Engineer: The target sequence ends in a phenylalanine, an aromatic ring at the edge of a mostly helical site. The protein is tRNA (cytidine(34)-2'-O)-methyltransferase from Alphaproteobacteria.

Target: MNLAIFEPDIPQNTGAMIRICTCFNINLDIIHPASFAMTEKSMARVAMDYKEHINLNEFDNWEHYIKSRKGRKILLSTMGRTNHYDIKFKDSDNLIVGRESAGVPQYVHEQSDHVIRIPMNEKSRSLNVAVSSAIVISEAHRQLKLF

Starting minibinder: GDAEAAARLRRIIEKIKRLIDRLKNPRQRRFAATLFDIIIDLLAESPDPEEPVDDAEVFFQALEQYIERNQ

Here is the predicted structure of the unmutated complex.
């Protein structure tokens, strides 16, 4: 299972997701342009903690990513109609999360094979993207028994 | 205010820790604990005092659902 971050715009959230992916051997894909440099001091905390074992790939843009990565594209979005626990995950799946401030453009939505949501009763639209990723990754690992 | 939000956050963090301790599978427990430590560090860096409270509450609810489904 892979995690992809579409045009990351908050380095702290990207840093947390890098830590998650490194700790659990998840491939992390960055879909540029990021609004910050991926090699600068803004990411230093991640580098200090996990400096030698970051499994991270970078793609110039969405078109480059979608042509390069095989497997289903599963977009996590508040506009999704399928709860994250109602999809049957596969080991080859690519979980895609959007920009913290703006989500993803419509063409990413249209080119995704599935769009899922985390069901929430109160504050569905302000959930931190790294927290969202953690919740979905936990469910996928539960289904795939990848502990 | 900031002090009230911090107190609420601490209470939610303790609830999450207790839920993680109730996971019977030790691999799941280690996974959840490691994941939650990363989330706590992230939430501590938030400039908005109320945003971490909301995120922690959603994580708690998701963890409750996760435990119920794993049984």
């Amino acid at each position: 299972m892979n995690l992809a971050i579409f045009e990351p715009d908050i380095p702290q959230n990207t840093g947390a997701m890098i830590r998650i992916c490194t700790c659990f051997n998840i491939n992390l894909d960055i879909i540029h342009p990021a609004s910050f440099a991926m090699t600068e001091k803004s990411m230093a905390r991640v580098a200090m903690d996990y400096k030698e074992h970051i499994n991270l790939n970078e793609f110039d843009n969405w078109e480059h990513y979608i042509k390069s990565r095989k497997g289903r594209k599963i977009l996590l979005s508040t506009m999704g109609r399928t709860n994250h626990y109602d999809i049957k995950f596969k080991d080859s799946d690519n979980l895609i999360v959007g920009r913290e401030s703006a989500g993803v453009p419509q063409y990413v939505h249209e080119q995704s094979d599935h769009v899922i949501r985390i069901p929430m009763n109160e504050k569905s639209r302000s959930l931190n993207v790294a927290v969202s990723s953690a919740i979905v990754i936990s469910e996928a690992h539960r289904q795939l028994k990848l502990f | 205010g900031d002090a009230e939000a911090a107190a609420r956050l601490r209470r939610i963090i303790e609830k999450i820790k207790r839920l993680i301790d109730r996971l019977k599978n030790p691999r799941q427990r280690r996974f959840a604990a490691t994941l939650f430590d990363i989330i706590i560090d992230l939430l501590a860096e938030s400039p908005d005092p109320e945003e971490p409270v909301d995120d922690a509450e959603v994580f708690f609810q998701a963890l409750e659902q996760y435990i119920e489904r794993n049984q």

How do they meet?

Analyst: The binder's second and third helices lie across a largely nonpolar surface, with that phenylalanine, F147, at one end. All structures and effects on binding here are a model's predictions, presumably reasonable but unmeasured.

Engineer: Every change is to the binder. What does F31T do? In helix 2, F31 touches the target's F24, S138, H141 and F147.

Analyst: Predicted affinity decreases. T31 keeps only F24 and F147, and binder D55 loses a hydrogen bond to the target's N128 backbone. Threonine is probably too small for this aromatic corner.

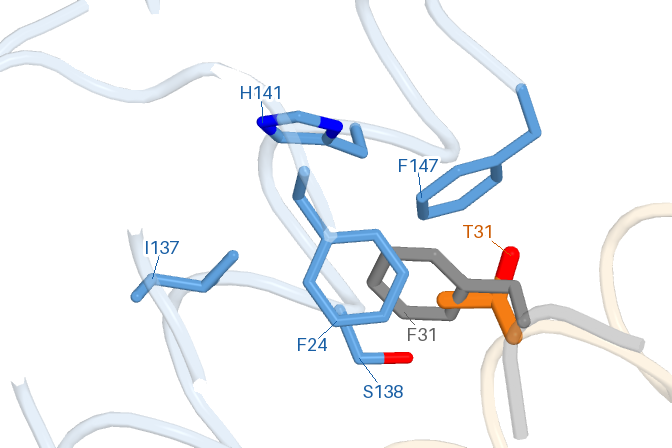
F31T near target F24, H141 and F147, with the old side chain gray, the new one orange and target residues blue. The close-ups each come from a single predicted structure, whose polar contacts are dashed; the text counts only contacts that most of the models share.

Engineer: And R27W/R69Q? R27 lies against target F147, and R69, in helix 3, against target Y85.

Analyst: The calculation strongly disfavors the pair. W27 still meets F147, but Q69 leaves Y85 and only grazes target R142. The same D55 hydrogen bond disappears. Either change could be responsible.

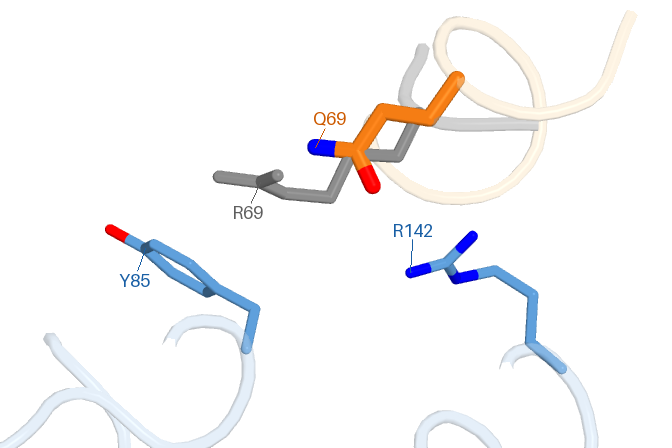
R69Q with target Y85 and R142.

Engineer: What about T34R? T34 sits against target C23 and F24.

Analyst: Predicted affinity holds steady. R34 keeps C23 and loses F24, suggesting that contact is dispensable here. T34 stays.

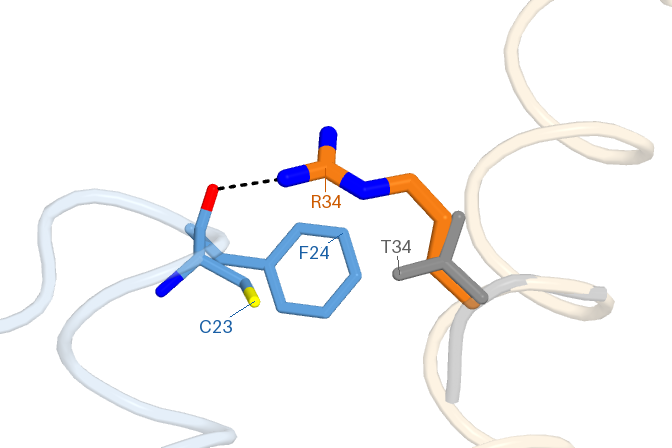
T34R beside target C23 and F24.

Engineer: How does D54E/L63M fare? Neither helix 3 residue has a steady target contact.

Analyst: Predicted affinity increases, and this becomes the working design. E54 forms a salt bridge with target R125, while M63 makes no lasting contact. Glutamate's extra carbon plausibly brings the charge within reach, though M63 may also contribute.

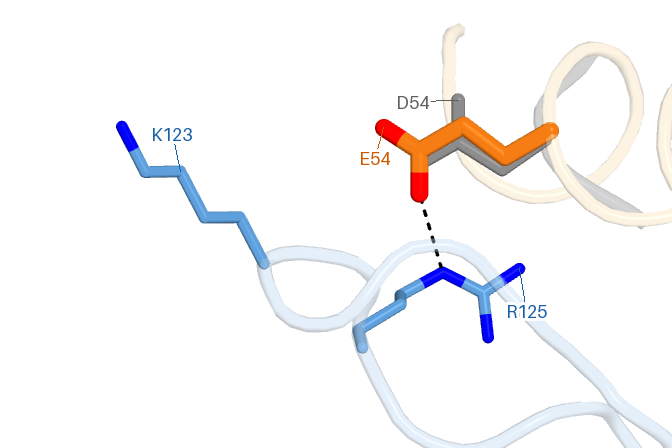
D54E near target K123 and R125.

Engineer: Take A62L/N70V. A62 touches target I135, and N70 touches target R142.

Analyst: Predicted affinity falls sharply. L62 adds target I118, V70 stays by R142, and binder R69 loses Y85. Leucine may crowd a tight spot, or valine may suit its charged neighbor poorly; the pair cannot tell us which.

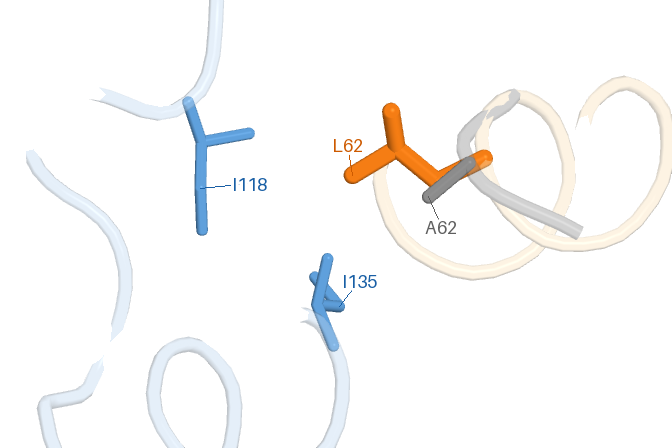
A62L with target I118 and I135.

Engineer: What happens with Y66F? Y66 rests on target S138 and R142.

Analyst: The calculation is indifferent. F66 retains both and adds target F147, so the hydroxyl seems unnecessary. The working design keeps Y66.

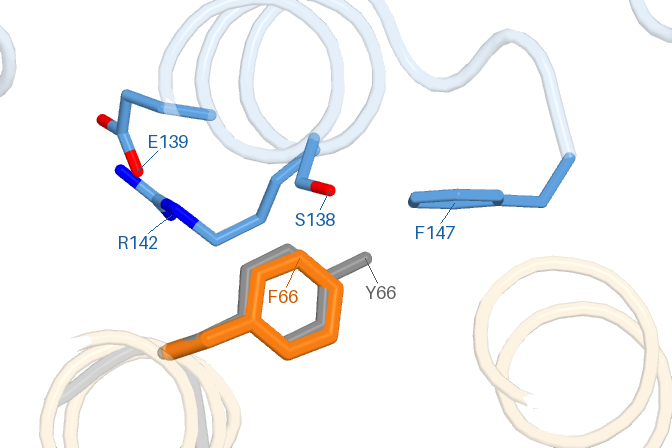
Y66F among target S138, E139, R142 and F147.

Engineer: And N70H alone, where asparagine meets target R142?

Analyst: It is disfavored by the calculation. H70 touches both R142 and F147, so the contacts do not explain the decline.

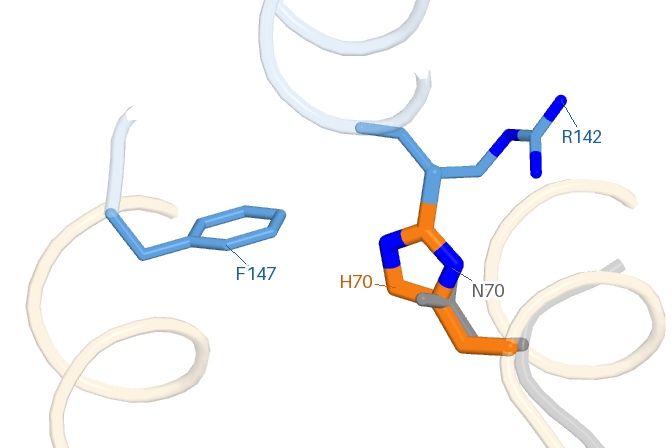
N70H beside target R142 and F147.

Engineer: Consider I38W/Y66Q. I38 lies on target A16, R19 and I20, and Y66 on S138 and R142.

Analyst: Together they lower predicted affinity. W38 adds target A130 and A134 and hydrogen-bonds to the A16 backbone. Q66 hydrogen-bonds to target S138 and the E139 backbone, while binder L42 loses target Q12. The new bonds may not repay extra bulk at 38 or the missing ring at 66.

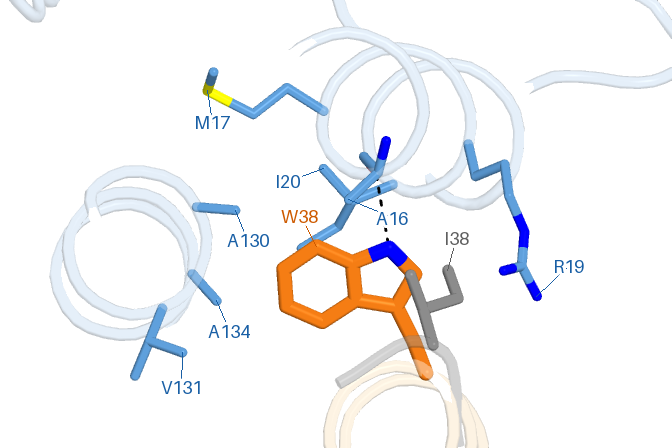
I38W amid target A16, R19, I20, A130 and A134.

Engineer: What of V58L? V58 nestles against target M120 and L127.

Analyst: Predicted affinity decreases, although L58 has the same partners. Perhaps valine already fills the available space.

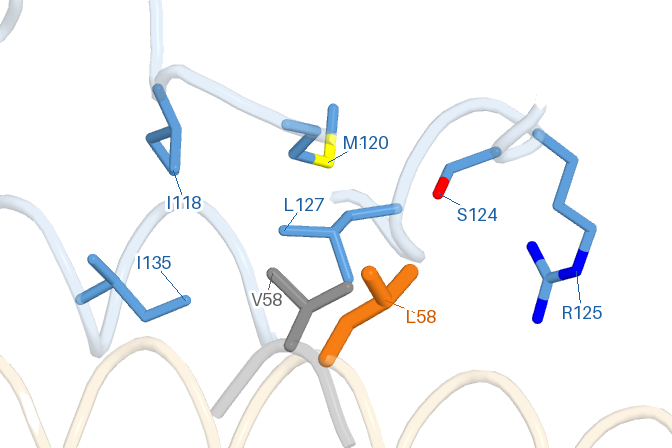
V58L with target M120, L127 and their neighbors.

Engineer: How about Q65R? In helix 3, Q65 only brushes target H84 and Y85.

Analyst: Predicted affinity increases greatly, making this the working design. R65 settles against target Y85 and P119, while binder R69 loses a contact with R142. Arginine's long chain can lie along rings, but those contacts alone may not explain so large a gain.

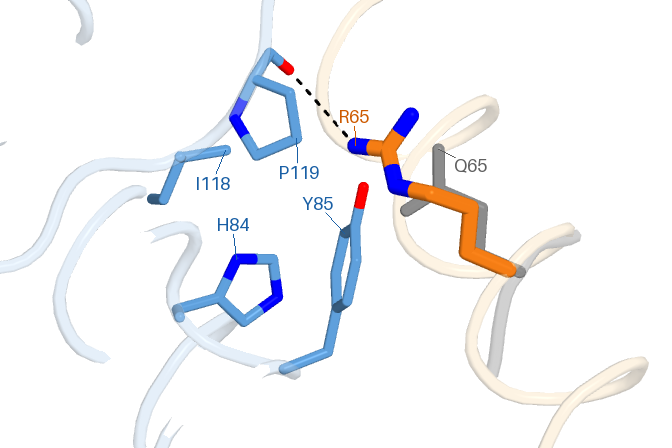
Q65R near target H84, Y85, I118 and P119.

Engineer: And A32M? A32, in helix 2, has no stable target partner.

Analyst: The calculation favors it, so M32 joins the working design. It reaches target S138, though binder F59 loses target V131. The flexible side chain probably covers surface that alanine cannot reach.

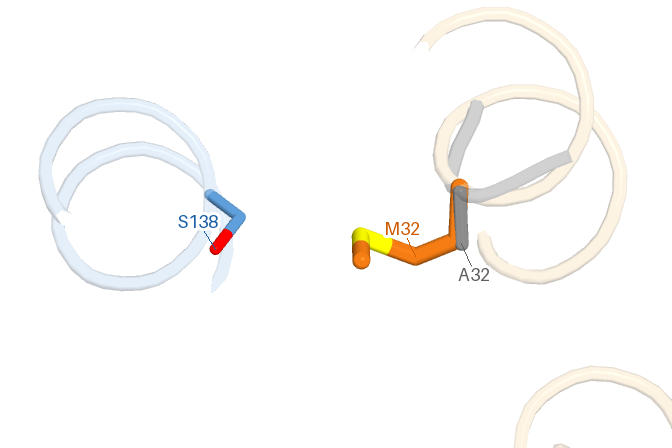
A32M beside target S138.

Engineer: What does F31W give? F31 now touches target F24, H141 and F147.

Analyst: Essentially the same predicted affinity, so F31 stays. W31 adds target I137 and S138 and a hydrogen bond to the L146 backbone. Given the threonine result, a large ring seems useful, with phenylalanine already sufficient.

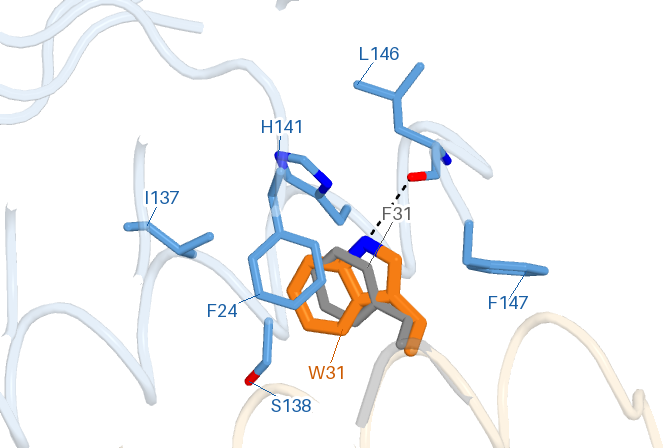
F31W among target F24, I137, S138, H141, L146 and F147.

Engineer: Take Q28N. Q28 leans on target F147.

Analyst: Predicted affinity drops. N28 has no steady contact, and binder N25 also loses F147, although D55 and F59 regain target contacts elsewhere. Shortening the side chain may loosen the arrangement around that ring.

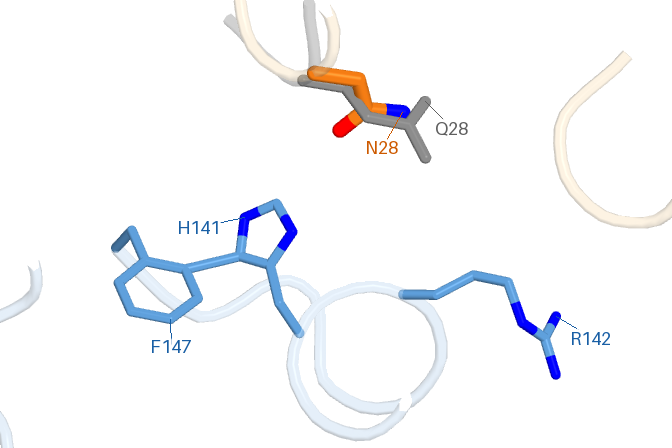
Q28N near target H141, R142 and F147.

Engineer: What about I39V/R65S? I39 contacts target V131 and A134, and R65 contacts Y85 and P119.

Analyst: Predicted affinity hardly moves, and neither change is kept. V39 only skims its partners, S65 just grazes Y85, and binder T34 and R69 lose contacts too. Unless V39 somehow compensates, covering Y85 and P119 cannot fully explain the earlier gain at 65.

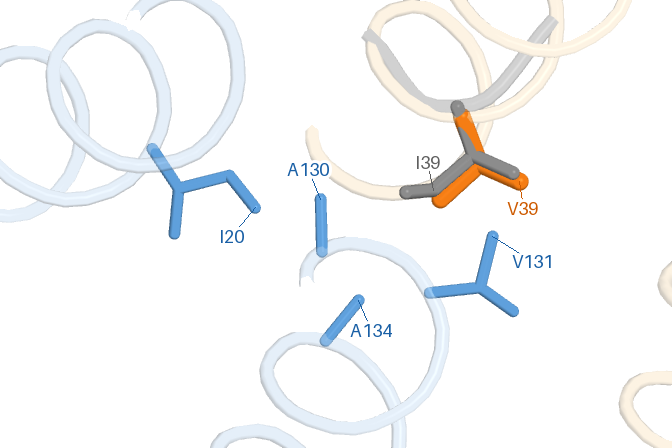
I39V with target I20, A130, V131 and A134.

Engineer: And Q28K, replacing the glutamine against target F147?

Analyst: The calculation disfavors it. K28 still touches F147, but binder N25 again loses that ring, and R69 loses hydrogen bonds with target Y85 and R142. Since both shorter and longer replacements fare worse, glutamine may fit this spot particularly well.

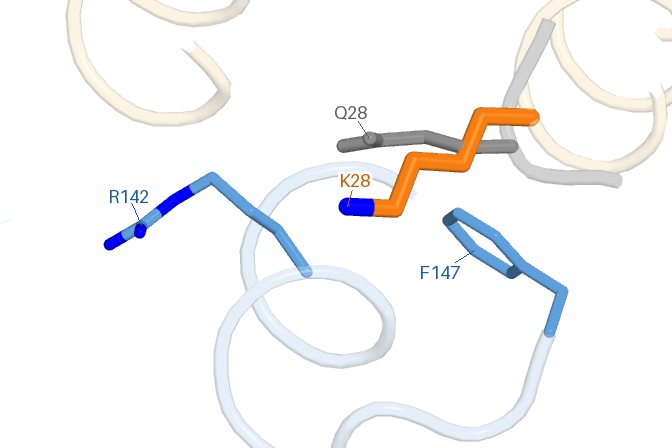
Q28K beside target R142 and F147.

Engineer: How does L42H/R69A do? L42 touches target A16. R69 lies on target Y85, hydrogen-bonds to its backbone, and sits near the like charge of R142.

Analyst: Predicted affinity is about level, so the working design stands. H42 hydrogen-bonds to target N13 and N128 and touches Q12, A16 and A130. A69 keeps only a backbone hydrogen bond to R142. Gains and losses may cancel, or neither may matter much.

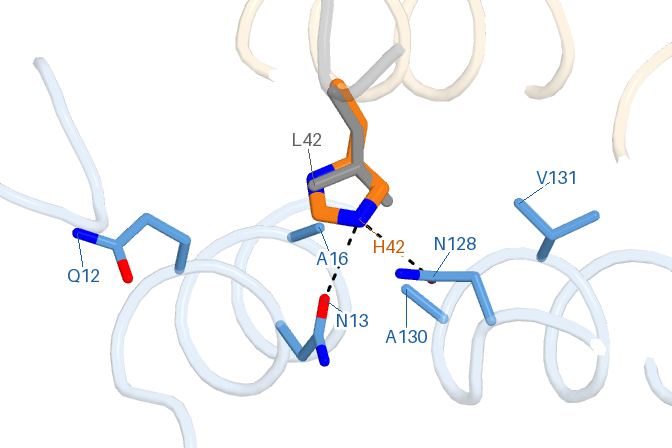
L42H among target Q12, N13, A16, N128 and A130.

Engineer: What about E45V? Binder E45 makes only glancing contact with target Q12.

Analyst: It is neither favored nor disfavored by the calculation, and E45 stays. V45 has no steady partner, suggesting a peripheral position.

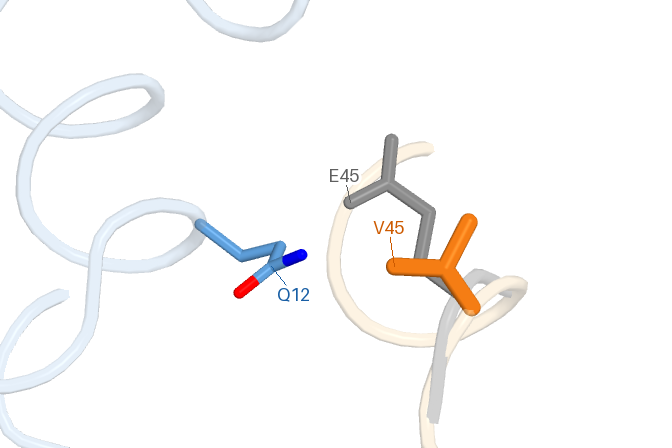
E45V near target Q12.

Engineer: And R65M, where arginine lies against target Y85 and P119?

Analyst: Predicted affinity is practically unchanged, and R65 stays. M65 keeps both contacts, so the positive charge appears unnecessary. With serine also tolerated alongside V39, part of the earlier gain may come from removing glutamine.

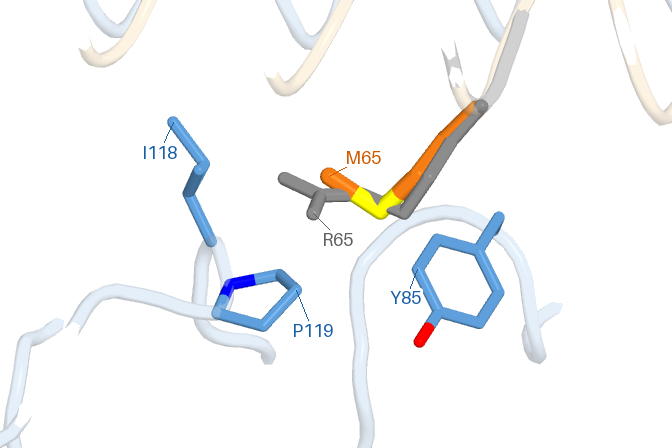
R65M with target Y85, I118 and P119.

Engineer: Which design comes out best overall?

Analyst: The one carrying A32M/D54E/L63M/Q65R, with a confidently modelled interface and far higher predicted affinity than the start.

Final sequence: GDAEAAARLRRIIEKIKRLIDRLKNPRQRRFMATLFDIIIDLLAESPDPEEPVEDAEVFFQAMERYIERNQ

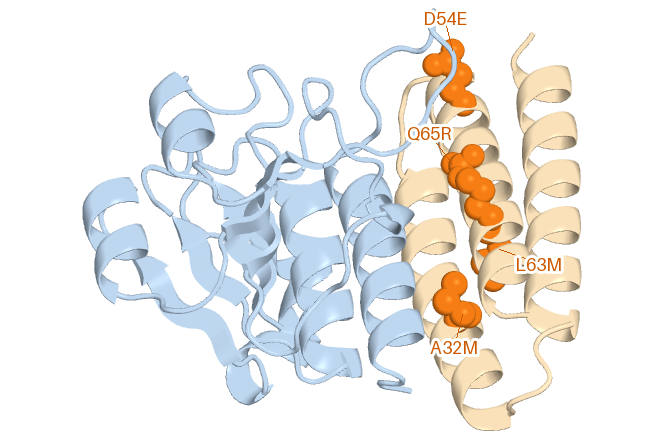
The final complex, with the target pale blue, the binder pale orange and side chains that differ from the start as orange spheres.

Engineer: So what does this target want from a binder?

Analyst: The predictions favor a nonpolar core. Binder L35, I38 and I39 cover the target surface around I20, V131 and A134, while V58, F59 and A62 cover M120, L127 and I135. Around target F147 they favor an aromatic ring at binder position 31 and glutamine at 28, with methionine at 32 reaching target S138. Binder position 66 accepts tyrosine or phenylalanine.

At the edges, acidic binder residues meet target arginines: D41 pairs with R19, and E54 and D55 with R125. Near target Y85, arginine or methionine at binder position 65 is favored over glutamine.

The predictions argue against threonine at binder position 31, asparagine or lysine at 28, leucine at 58 and histidine at 70. R27W/R69Q, A62L/N70V and I38W/Y66Q are disfavored as pairs, with individual blame unresolved. Extra bulk or extra contacts alone do not reliably raise predicted affinity here.